The surface that this nanobody came to cover was a patchwork of helices, strands and loops, where methionines, leucines and aromatic rings lay among serines and charged side chains. It belonged to a scytalone dehydratase-like domain-containing protein from Beauveria.

Here is that target: MASDLLQAEPSLRRVTFMWSKAYDTKDWALLASICADEMWICYDKLNMGISSQKMPKEDFIAMLSSSHLLGNPKVSTQHFLGNALFEAVQTKESEIDVVCGEWQIMASHQRVLPDGEMKCWLSQGYLKHFYQRVGAEWKLYGIEPSIVLMNAQGVIEDIFVLQ

And here is the starting nanobody: QVQLQESGGGLVQPGGSLRLSCAASGFTFNNLFMNWVRQAPEKGLEWVSAILQLFGLKYYKDSVKGRFTVSRDNAKNTLYLQMNSLKPEDAAQYYCAKSLDIEDVDSLYRGQGTQVTVSS

Folding the sequences together gives this model.
Amino acid sequence: MASDLLQAEPSLRRVTFMWSKAYDTKDWALLASICADEMWICYDKLNMGISSQKMPKEDFIAMLSSSHLLGNPKVSTQHFLGNALFEAVQTKESEIDVVCGEWQIMASHQRVLPDGEMKCWLSQGYLKHFYQRVGAEWKLYGIEPSIVLMNAQGVIEDIFVLQ
Amino acid sequence: QVQLQESGGGLVQPGGSLRLSCAASGFTFNNLFMNWVRQAPEKGLEWVSAILQLFGLKYYKDSVKGRFTVSRDNAKNTLYLQMNSLKPEDAAQYYCAKSLDIEDVDSLYRGQGTQVTVSS
Repeated sequence: MASDLLQAEPSLRRVTFMWSKAYDTKDWALLASICADEMWICYDKLNMGISSQKMPKEDFIAMLSSSHLLGNPKVSTQHFLGNALFEAVQTKESEIDVVCGEWQIMASHQRVLPDGEMKCWLSQGYLKHFYQRVGAEWKLYGIEPSIVLMNAQGVIEDIFVLQ
Repeated sequence: QVQLQESGGGLVQPGGSLRLSCAASGFTFNNLFMNWVRQAPEKGLEWVSAILQLFGLKYYKDSVKGRFTVSRDNAKNTLYLQMNSLKPEDAAQYYCAKSLDIEDVDSLYRGQGTQVTVSS
């Protein structure tokens, strides 16, 4: 059990790194390659009135890659990952099936508005990634952010505007 | 196949309130925005408000900020527009609309609309 988790950890860290790089470089093929076929997205801890959702990974990626979200070339981000702790959360027989990794995270955002003004938003907190074993690989299955400093600088509304 | 059905319009005095509803069916979680748009007689289609499904972020035309509130009930797959402090210039046919890209207002898939009339 503990030995199996230790052996999985390098793969789990690679998945979350590729997730952050995919977001920041807008590499949607990379994101698709590390996602499970069905994604669980939990926003309960953001206190924004949004329910948890399950969706096909194609729908998740289509949403993120929209010109109104991360697909907008005037939006730049860096999701900086800190330390993480891992916990097995589901096993089948003698094999770990699902792992939770809880990460420290800082997410920087910049947006150039149509009038040339630049807006910034920095959020800081914790991020749970849930990893599911799929054959010989680990895939990102679930995402649950928990913001400690929602608006350490700026506000989210300045980044994802309608123009 | 997407279907949108607006309701809740009517006649109201200036300063009054109305709550519009939009029942939606036949779409998946791949929609990004649900919108309210309006058209006054002999005017073009005007964007009013939107809600971004993923984050629940709410957007308003400047002239309605503070008076209108957009919301969504995901369990009922229904979009709402609470309109307070109504003015004669708010009188219009109101439509809800689904879009992946809000900049394409004229290509929005929308319902038949519901009429809001503000009598002076």

Nothing was measured: the structures were predicted, and every statement about binding was inferred from them. Residues are numbered sequentially along each chain, without an antibody scheme. Each variant was made from the best design up to that point, which I'll call the baseline.

We begin with Leu32Phe in the binder's CDR1 and Ile102Val in CDR3. Neither old residue had dependable contacts, because the starting design couldn't be placed reliably on the target. The variant scored below it and was also hard to place, so contacts offered no explanation.

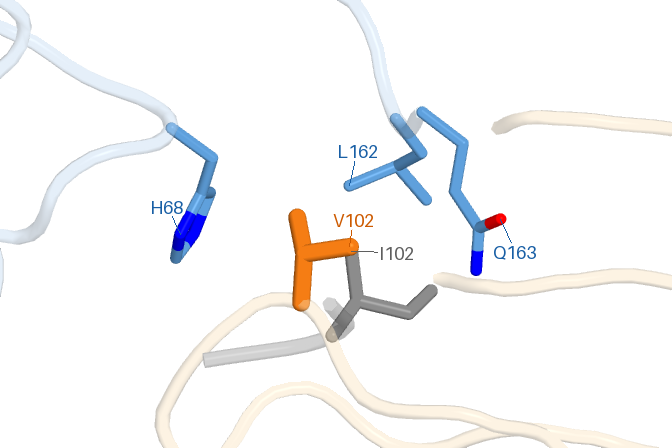
Ile102Val near target His68, Leu162 and Gln163, with the old side chain gray, the new one orange and target residues blue. The close-ups each come from a single predicted structure, whose polar contacts are dashed; the text counts only contacts that most of the models share.

Next came Ala50Leu in CDR2, where the alanine's partners were likewise unknown. Predicted binding was weaker. The binder's position stayed uncertain, and the starting design remained the baseline.

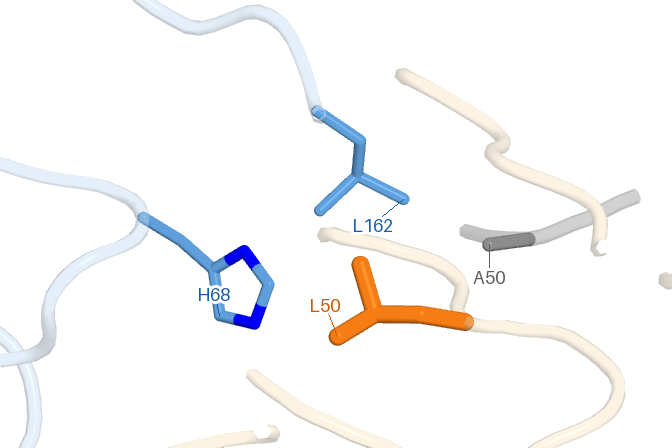
Ala50Leu near target His68 and Leu162.

Leu100Lys put a positive charge in CDR3, in place of a leucine with no assignable partner. This variant was predicted to bind better and became the baseline. The binder now had a defined position, yet the lysine made no consistent contact, so no particular interaction explained the gain.

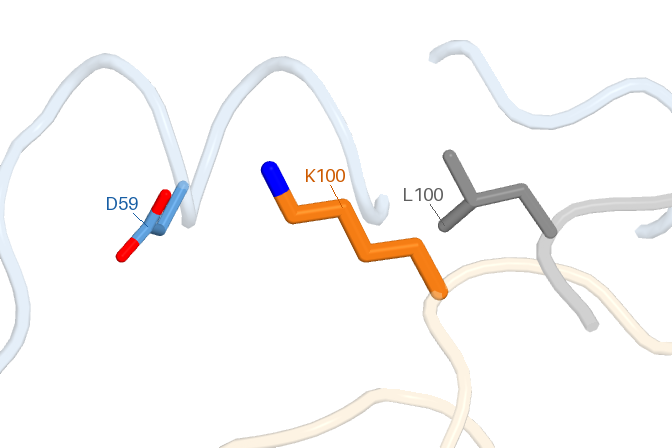
Leu100Lys with target Asp59.

In CDR1, Leu32 now rested on target Met63, and Phe33 on target His68. Together, Leu32Tyr and Phe33Asn were predicted to impair binding severely. The binder lost its defined position, perhaps through added bulk at 32, the missing ring at 33, or both.

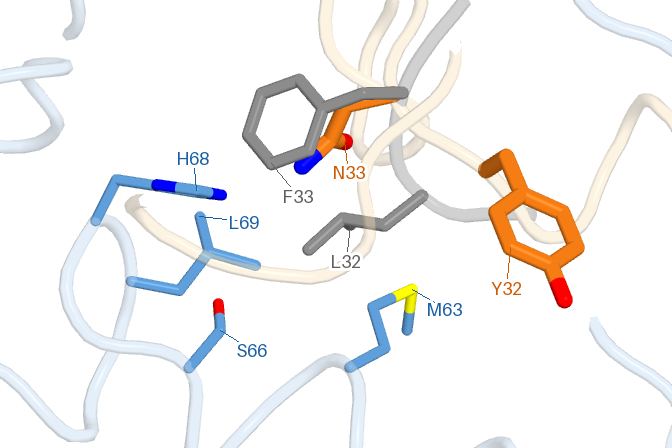
Leu32Tyr and Phe33Asn near target Met63, Ser66, His68 and Leu69.

Leu32Phe alone then replaced that same leucine against target Met63. It scored far below the baseline, again with no reliable placement. In this background, a rigid ring apparently fitted less well than the smaller, branched leucine.

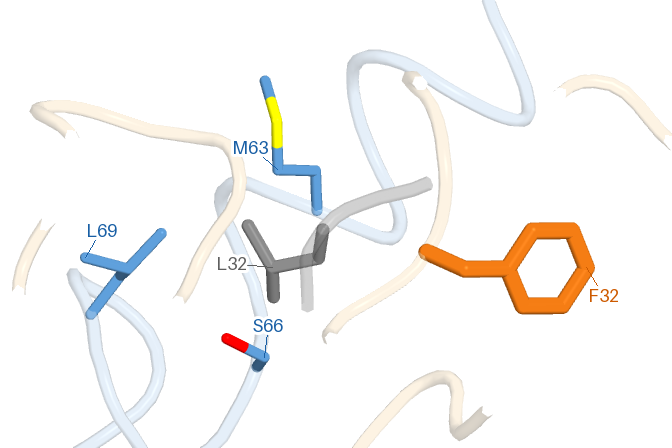
Leu32Phe near target Met63, Ser66 and Leu69.

Now consider Asn31Ala in CDR1 with Leu52Met in CDR2. The asparagine had no regular partner, and the leucine only grazed target Leu69. Predicted binding was stronger, and both replacements were kept.

Ala31 brushed target Met63, while Met52 settled against Leu69. Binder Phe33, Leu54 and Phe55 gained packing on target Leu162, Leu64 and Tyr43, respectively, although binder Asn74 lost a hydrogen bond to the target's Gly49 backbone. Flexible methionine may have let the hydrophobic surfaces fit more closely, but neither replacement was tested alone.

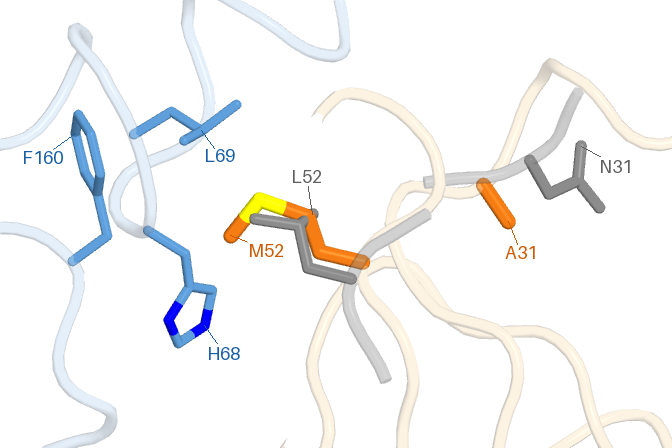
Leu52Met and Asn31Ala with target His68, Leu69 and Phe160.

Phe33Trp was paired with Tyr59Ile in CDR2. Phe33 lay against target His68 and Leu162, while Tyr59 touched Leu162 and hydrogen-bonded to the target's Phe160 backbone. The pair was predicted to bind worse. Trp33 kept only His68, and Ile59, lacking a hydroxyl, lost the hydrogen bond and met target Val161 instead. Framework Trp47 also left Leu162, so uncovering that target leucine may have contributed.

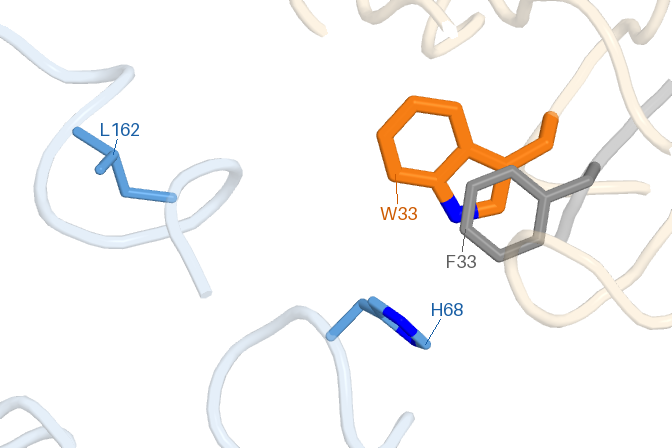
Phe33Trp near target His68 and Leu162.

Phe33His changed the same ring on target His68 and Leu162, while Gln53Trp replaced a CDR2 glutamine that skimmed the target's Ile50, Gln53 and Met63. This variant scored below the baseline. Trp53 packed against target Ile41, Ile50 and Met63, but the binder shifted, and His33 only grazed Met63 and Ser66. The new contacts apparently didn't make up for packing lost at binder positions 32, 33, 54 and 57.

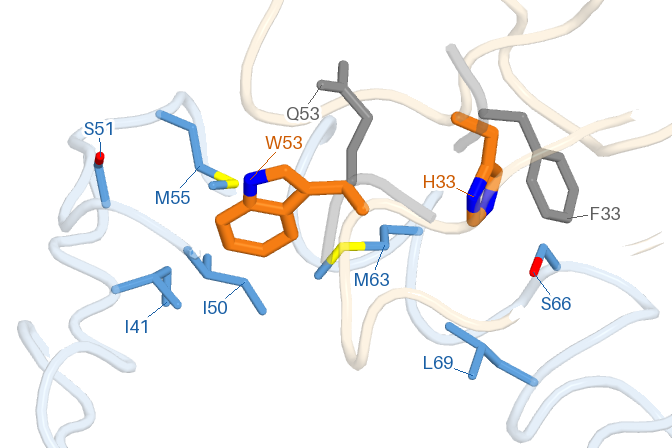
Gln53Trp and Phe33His with target residues including Ile41, Ile50, Met63 and Ser66.

Within CDR2, Gly56Phe came with Tyr59Arg. The glycine lightly touched target Met48 and Ile50, and the tyrosine held Phe160 and Leu162. These replacements were predicted to impair binding. Phe56 reached target Tyr43 as binder Phe55 lost it, and Arg59 kept Leu162 without the backbone hydrogen bond. The extra ring seemed merely to trade one contact for another.

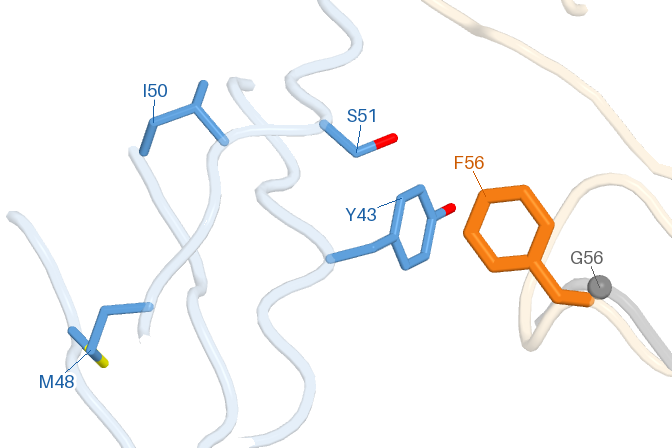
Gly56Phe near target Tyr43, Met48, Ile50 and Ser51.

Phe33Tyr added a hydroxyl to the ring on target His68 and Leu162. Alongside it, Leu57Met changed a CDR2 leucine nestled among target Met48, Ile156, Glu157 and Phe160. Predicted binding was much weaker. With no dependable complex to inspect, we can't say which of these conservative replacements mattered.

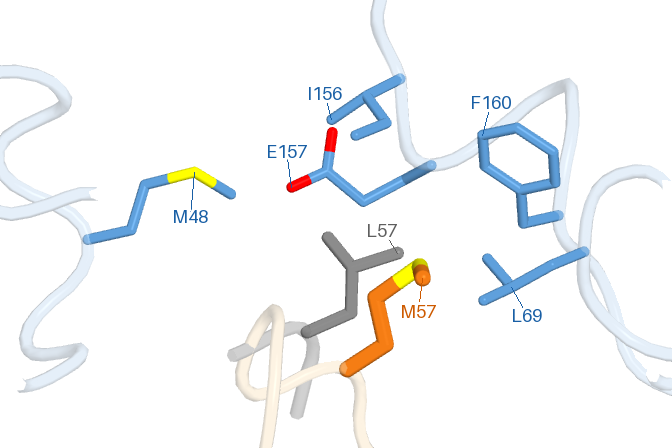
Leu57Met near target Met48, Leu69, Ile156, Glu157 and Phe160.

Leu57Arg and Tyr59Arg replaced that same leucine and the tyrosine on target Phe160 and Leu162. The variant scored far below the baseline and couldn't be placed reliably. Despite target Glu157 nearby, two positive charges probably suited this largely hydrophobic patch poorly.

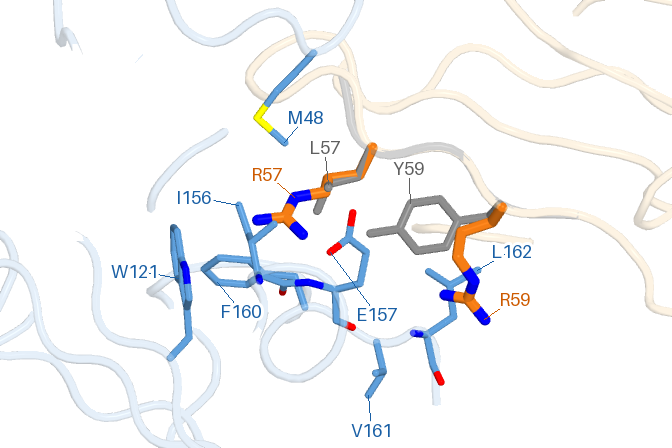
Leu57Arg and Tyr59Arg, laid onto the earlier design's pose, with target residues including Met48, Glu157, Phe160 and Leu162.

Tyr59Phe removed the hydroxyl from the residue bonded to target Phe160, and Lys100Asn shortened a side chain that brushed target Ser66 and His68. Predicted binding was essentially unchanged, and the baseline stood. Asn100 made the same light contacts, while Phe59 lost the hydrogen bond but stayed on Leu162. That suggested the ring at 59 mattered more than its hydroxyl.

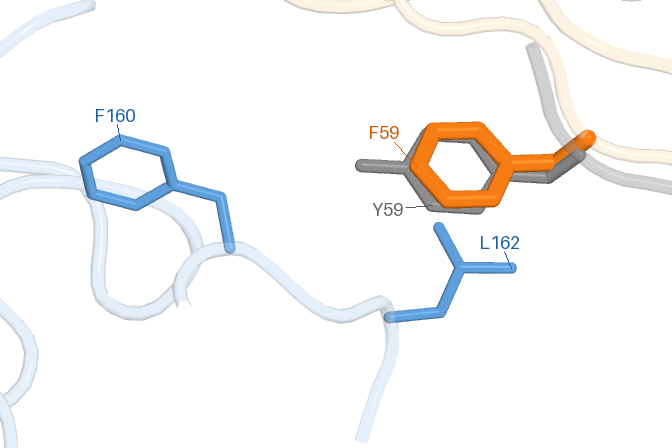
Tyr59Phe near target Phe160 and Leu162.

Asn30Gly removed a CDR1 side chain that just reached target Asp59. The variant scored about level with the baseline and wasn't kept. Gly30 grazed Asp59 and Met63. Binder Asp101 gained a hydrogen bond to target Ser66, while binder Asn74 lost one to Ser51, possibly an even exchange.

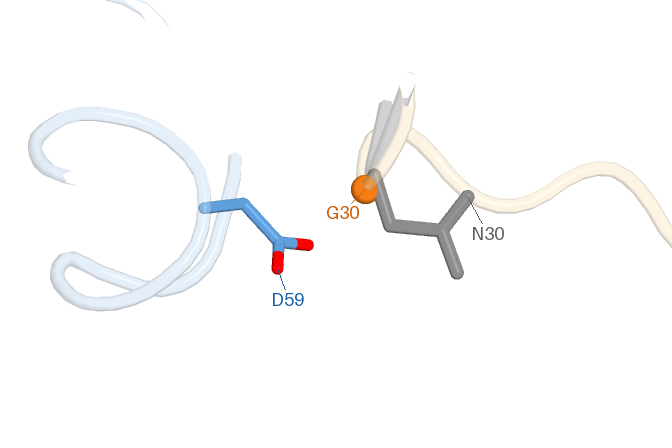
Asn30Gly beside target Asp59.

Back in CDR2, Gln53Leu accompanied Leu54Phe. The glutamine skimmed target Ile50, Gln53 and Met63, while Leu54 sat among target Tyr43, Phe60, Met63 and Leu64. This variant was predicted to bind worse. Leu53 found no consistent partner, and Phe54 retained only Tyr43 and Met63. Perhaps the ring couldn't sit as deeply as leucine, though either replacement could have been responsible.

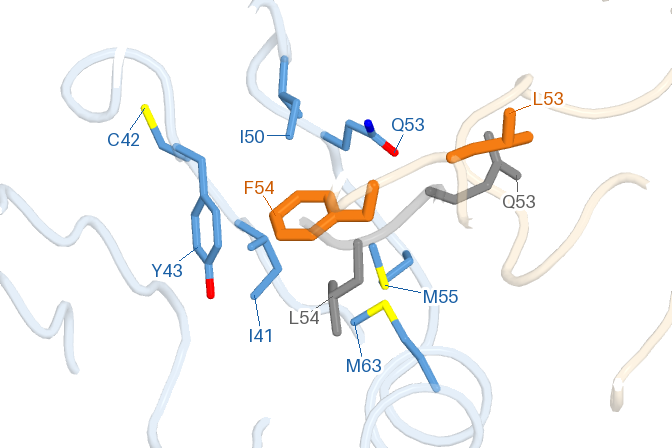
Leu54Phe and Gln53Leu with target residues including Tyr43, Ile50, Gln53 and Met63.

Met52Tyr replaced the CDR2 methionine resting on target Leu69. Predicted binding was far weaker, and the binder's placement became uncertain. A position that had accepted leucine and methionine probably had little room for a rigid ring with a polar tip.

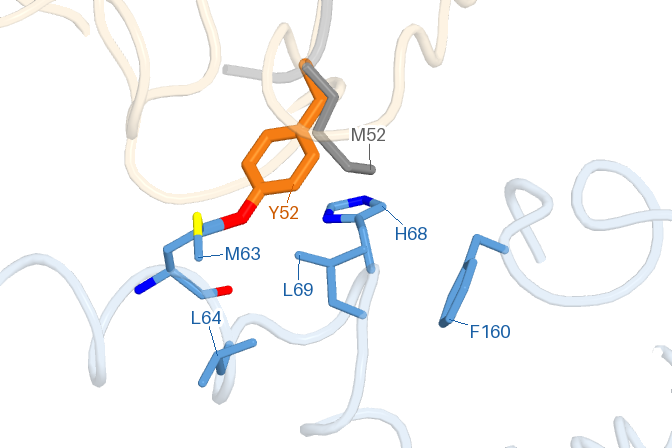
Met52Tyr near target Met63, Leu64, His68, Leu69 and Phe160.

Asn30Ser then came with Leu32Phe in CDR1. The asparagine grazed target Asp59, and the leucine lay on Met63 and Leu69. The pair scored above the baseline and was carried forward.

The binder shifted, with Ser30 brushing target Gln53, Met55 and Met63, and Phe32 just reaching Asp59. Binder Thr28 and Ala31 gained packing on target Met55, and Thr28 hydrogen-bonded to Asp59, while binder Phe33, Leu54 and Phe55 gave up some packing. Recall that Leu32Phe alone had scored far below an earlier baseline. Ser30, or the intervening Ala31 and Met52, may have allowed an arrangement that accommodated the ring.

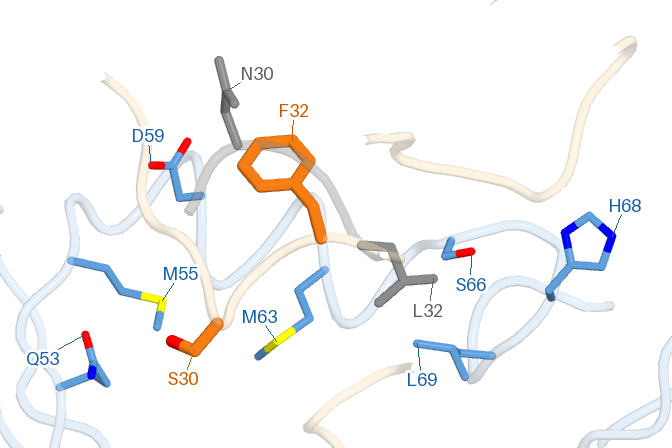
Leu32Phe and Asn30Ser with target residues including Gln53, Met55, Asp59 and Met63.

Asp106Glu and Leu108Ala changed two CDR3 residues that had no lasting contact with the target. They were predicted to improve binding, and both were kept. Neither new residue engaged the target consistently, but binder Glu103 gained a hydrogen bond to target His68, and binder Thr28 and Phe55 gained packing on Asp59 and Leu69, respectively. The effect was presumably indirect, perhaps through the shape of CDR3.

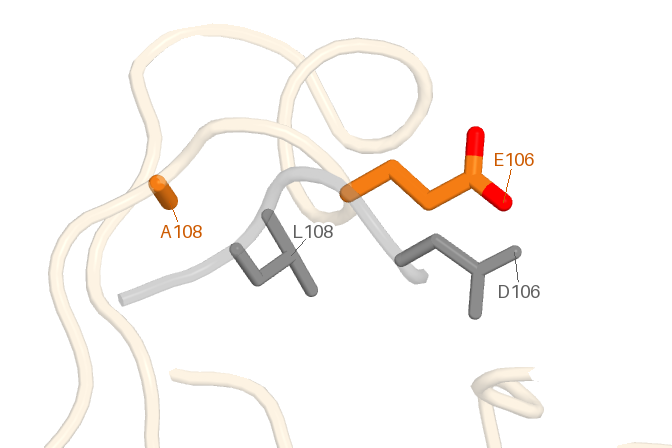
Asp106Glu and Leu108Ala, with no target residue close enough to be drawn.

That variant was the best overall. It carried Asn30Ser, Asn31Ala, Leu32Phe, Leu52Met, Leu100Lys, Asp106Glu and Leu108Ala, and was predicted to bind far better than the start, with a confidently modelled interface.

Here is its sequence: QVQLQESGGGLVQPGGSLRLSCAASGFTFSAFFMNWVRQAPEKGLEWVSAIMQLFGLKYYKDSVKGRFTVSRDNAKNTLYLQMNSLKPEDAAQYYCAKSKDIEDVESAYRGQGTQVTVSS

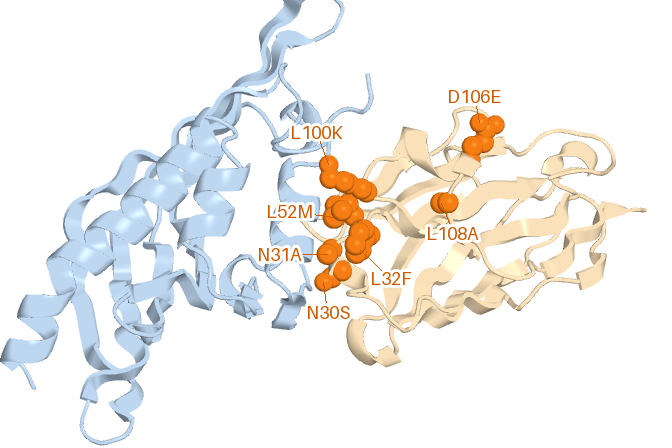
The whole final complex, with the target pale blue, the binder pale orange and side chains that differ from the start as orange spheres.

So what did this target want from a binder? The predictions favored a hydrophobic CDR2: flexible Met52 on target Met63 and Leu69, Leu54 on Tyr43 and Met63, and Phe55 and Leu57 around Phe160. They favored the binder's Phe33 against target His68, and an aromatic ring at 59 joining framework Trp47 on target Leu162.

Around that center, they favored polar partners. Binder Thr28 and Ser30 hydrogen-bonded to target Asp59 and Gln53, with the binder's small Ala31 packed alongside. In CDR3, Lys100, Asp101, the Ile102 backbone and Glu103 hydrogen-bonded along the target stretch from Ser65 to His68.

Predicted binding was weaker with tyrosine at binder position 52, and in variants that replaced Phe33, put larger rings at 53, 54 or 56, or brought arginine to 57 or 59, although all of the latter came as paired replacements. Phenylalanine at 32 was favored only alongside Ser30, Ala31 and Met52, a reminder to judge each replacement together with its neighbors.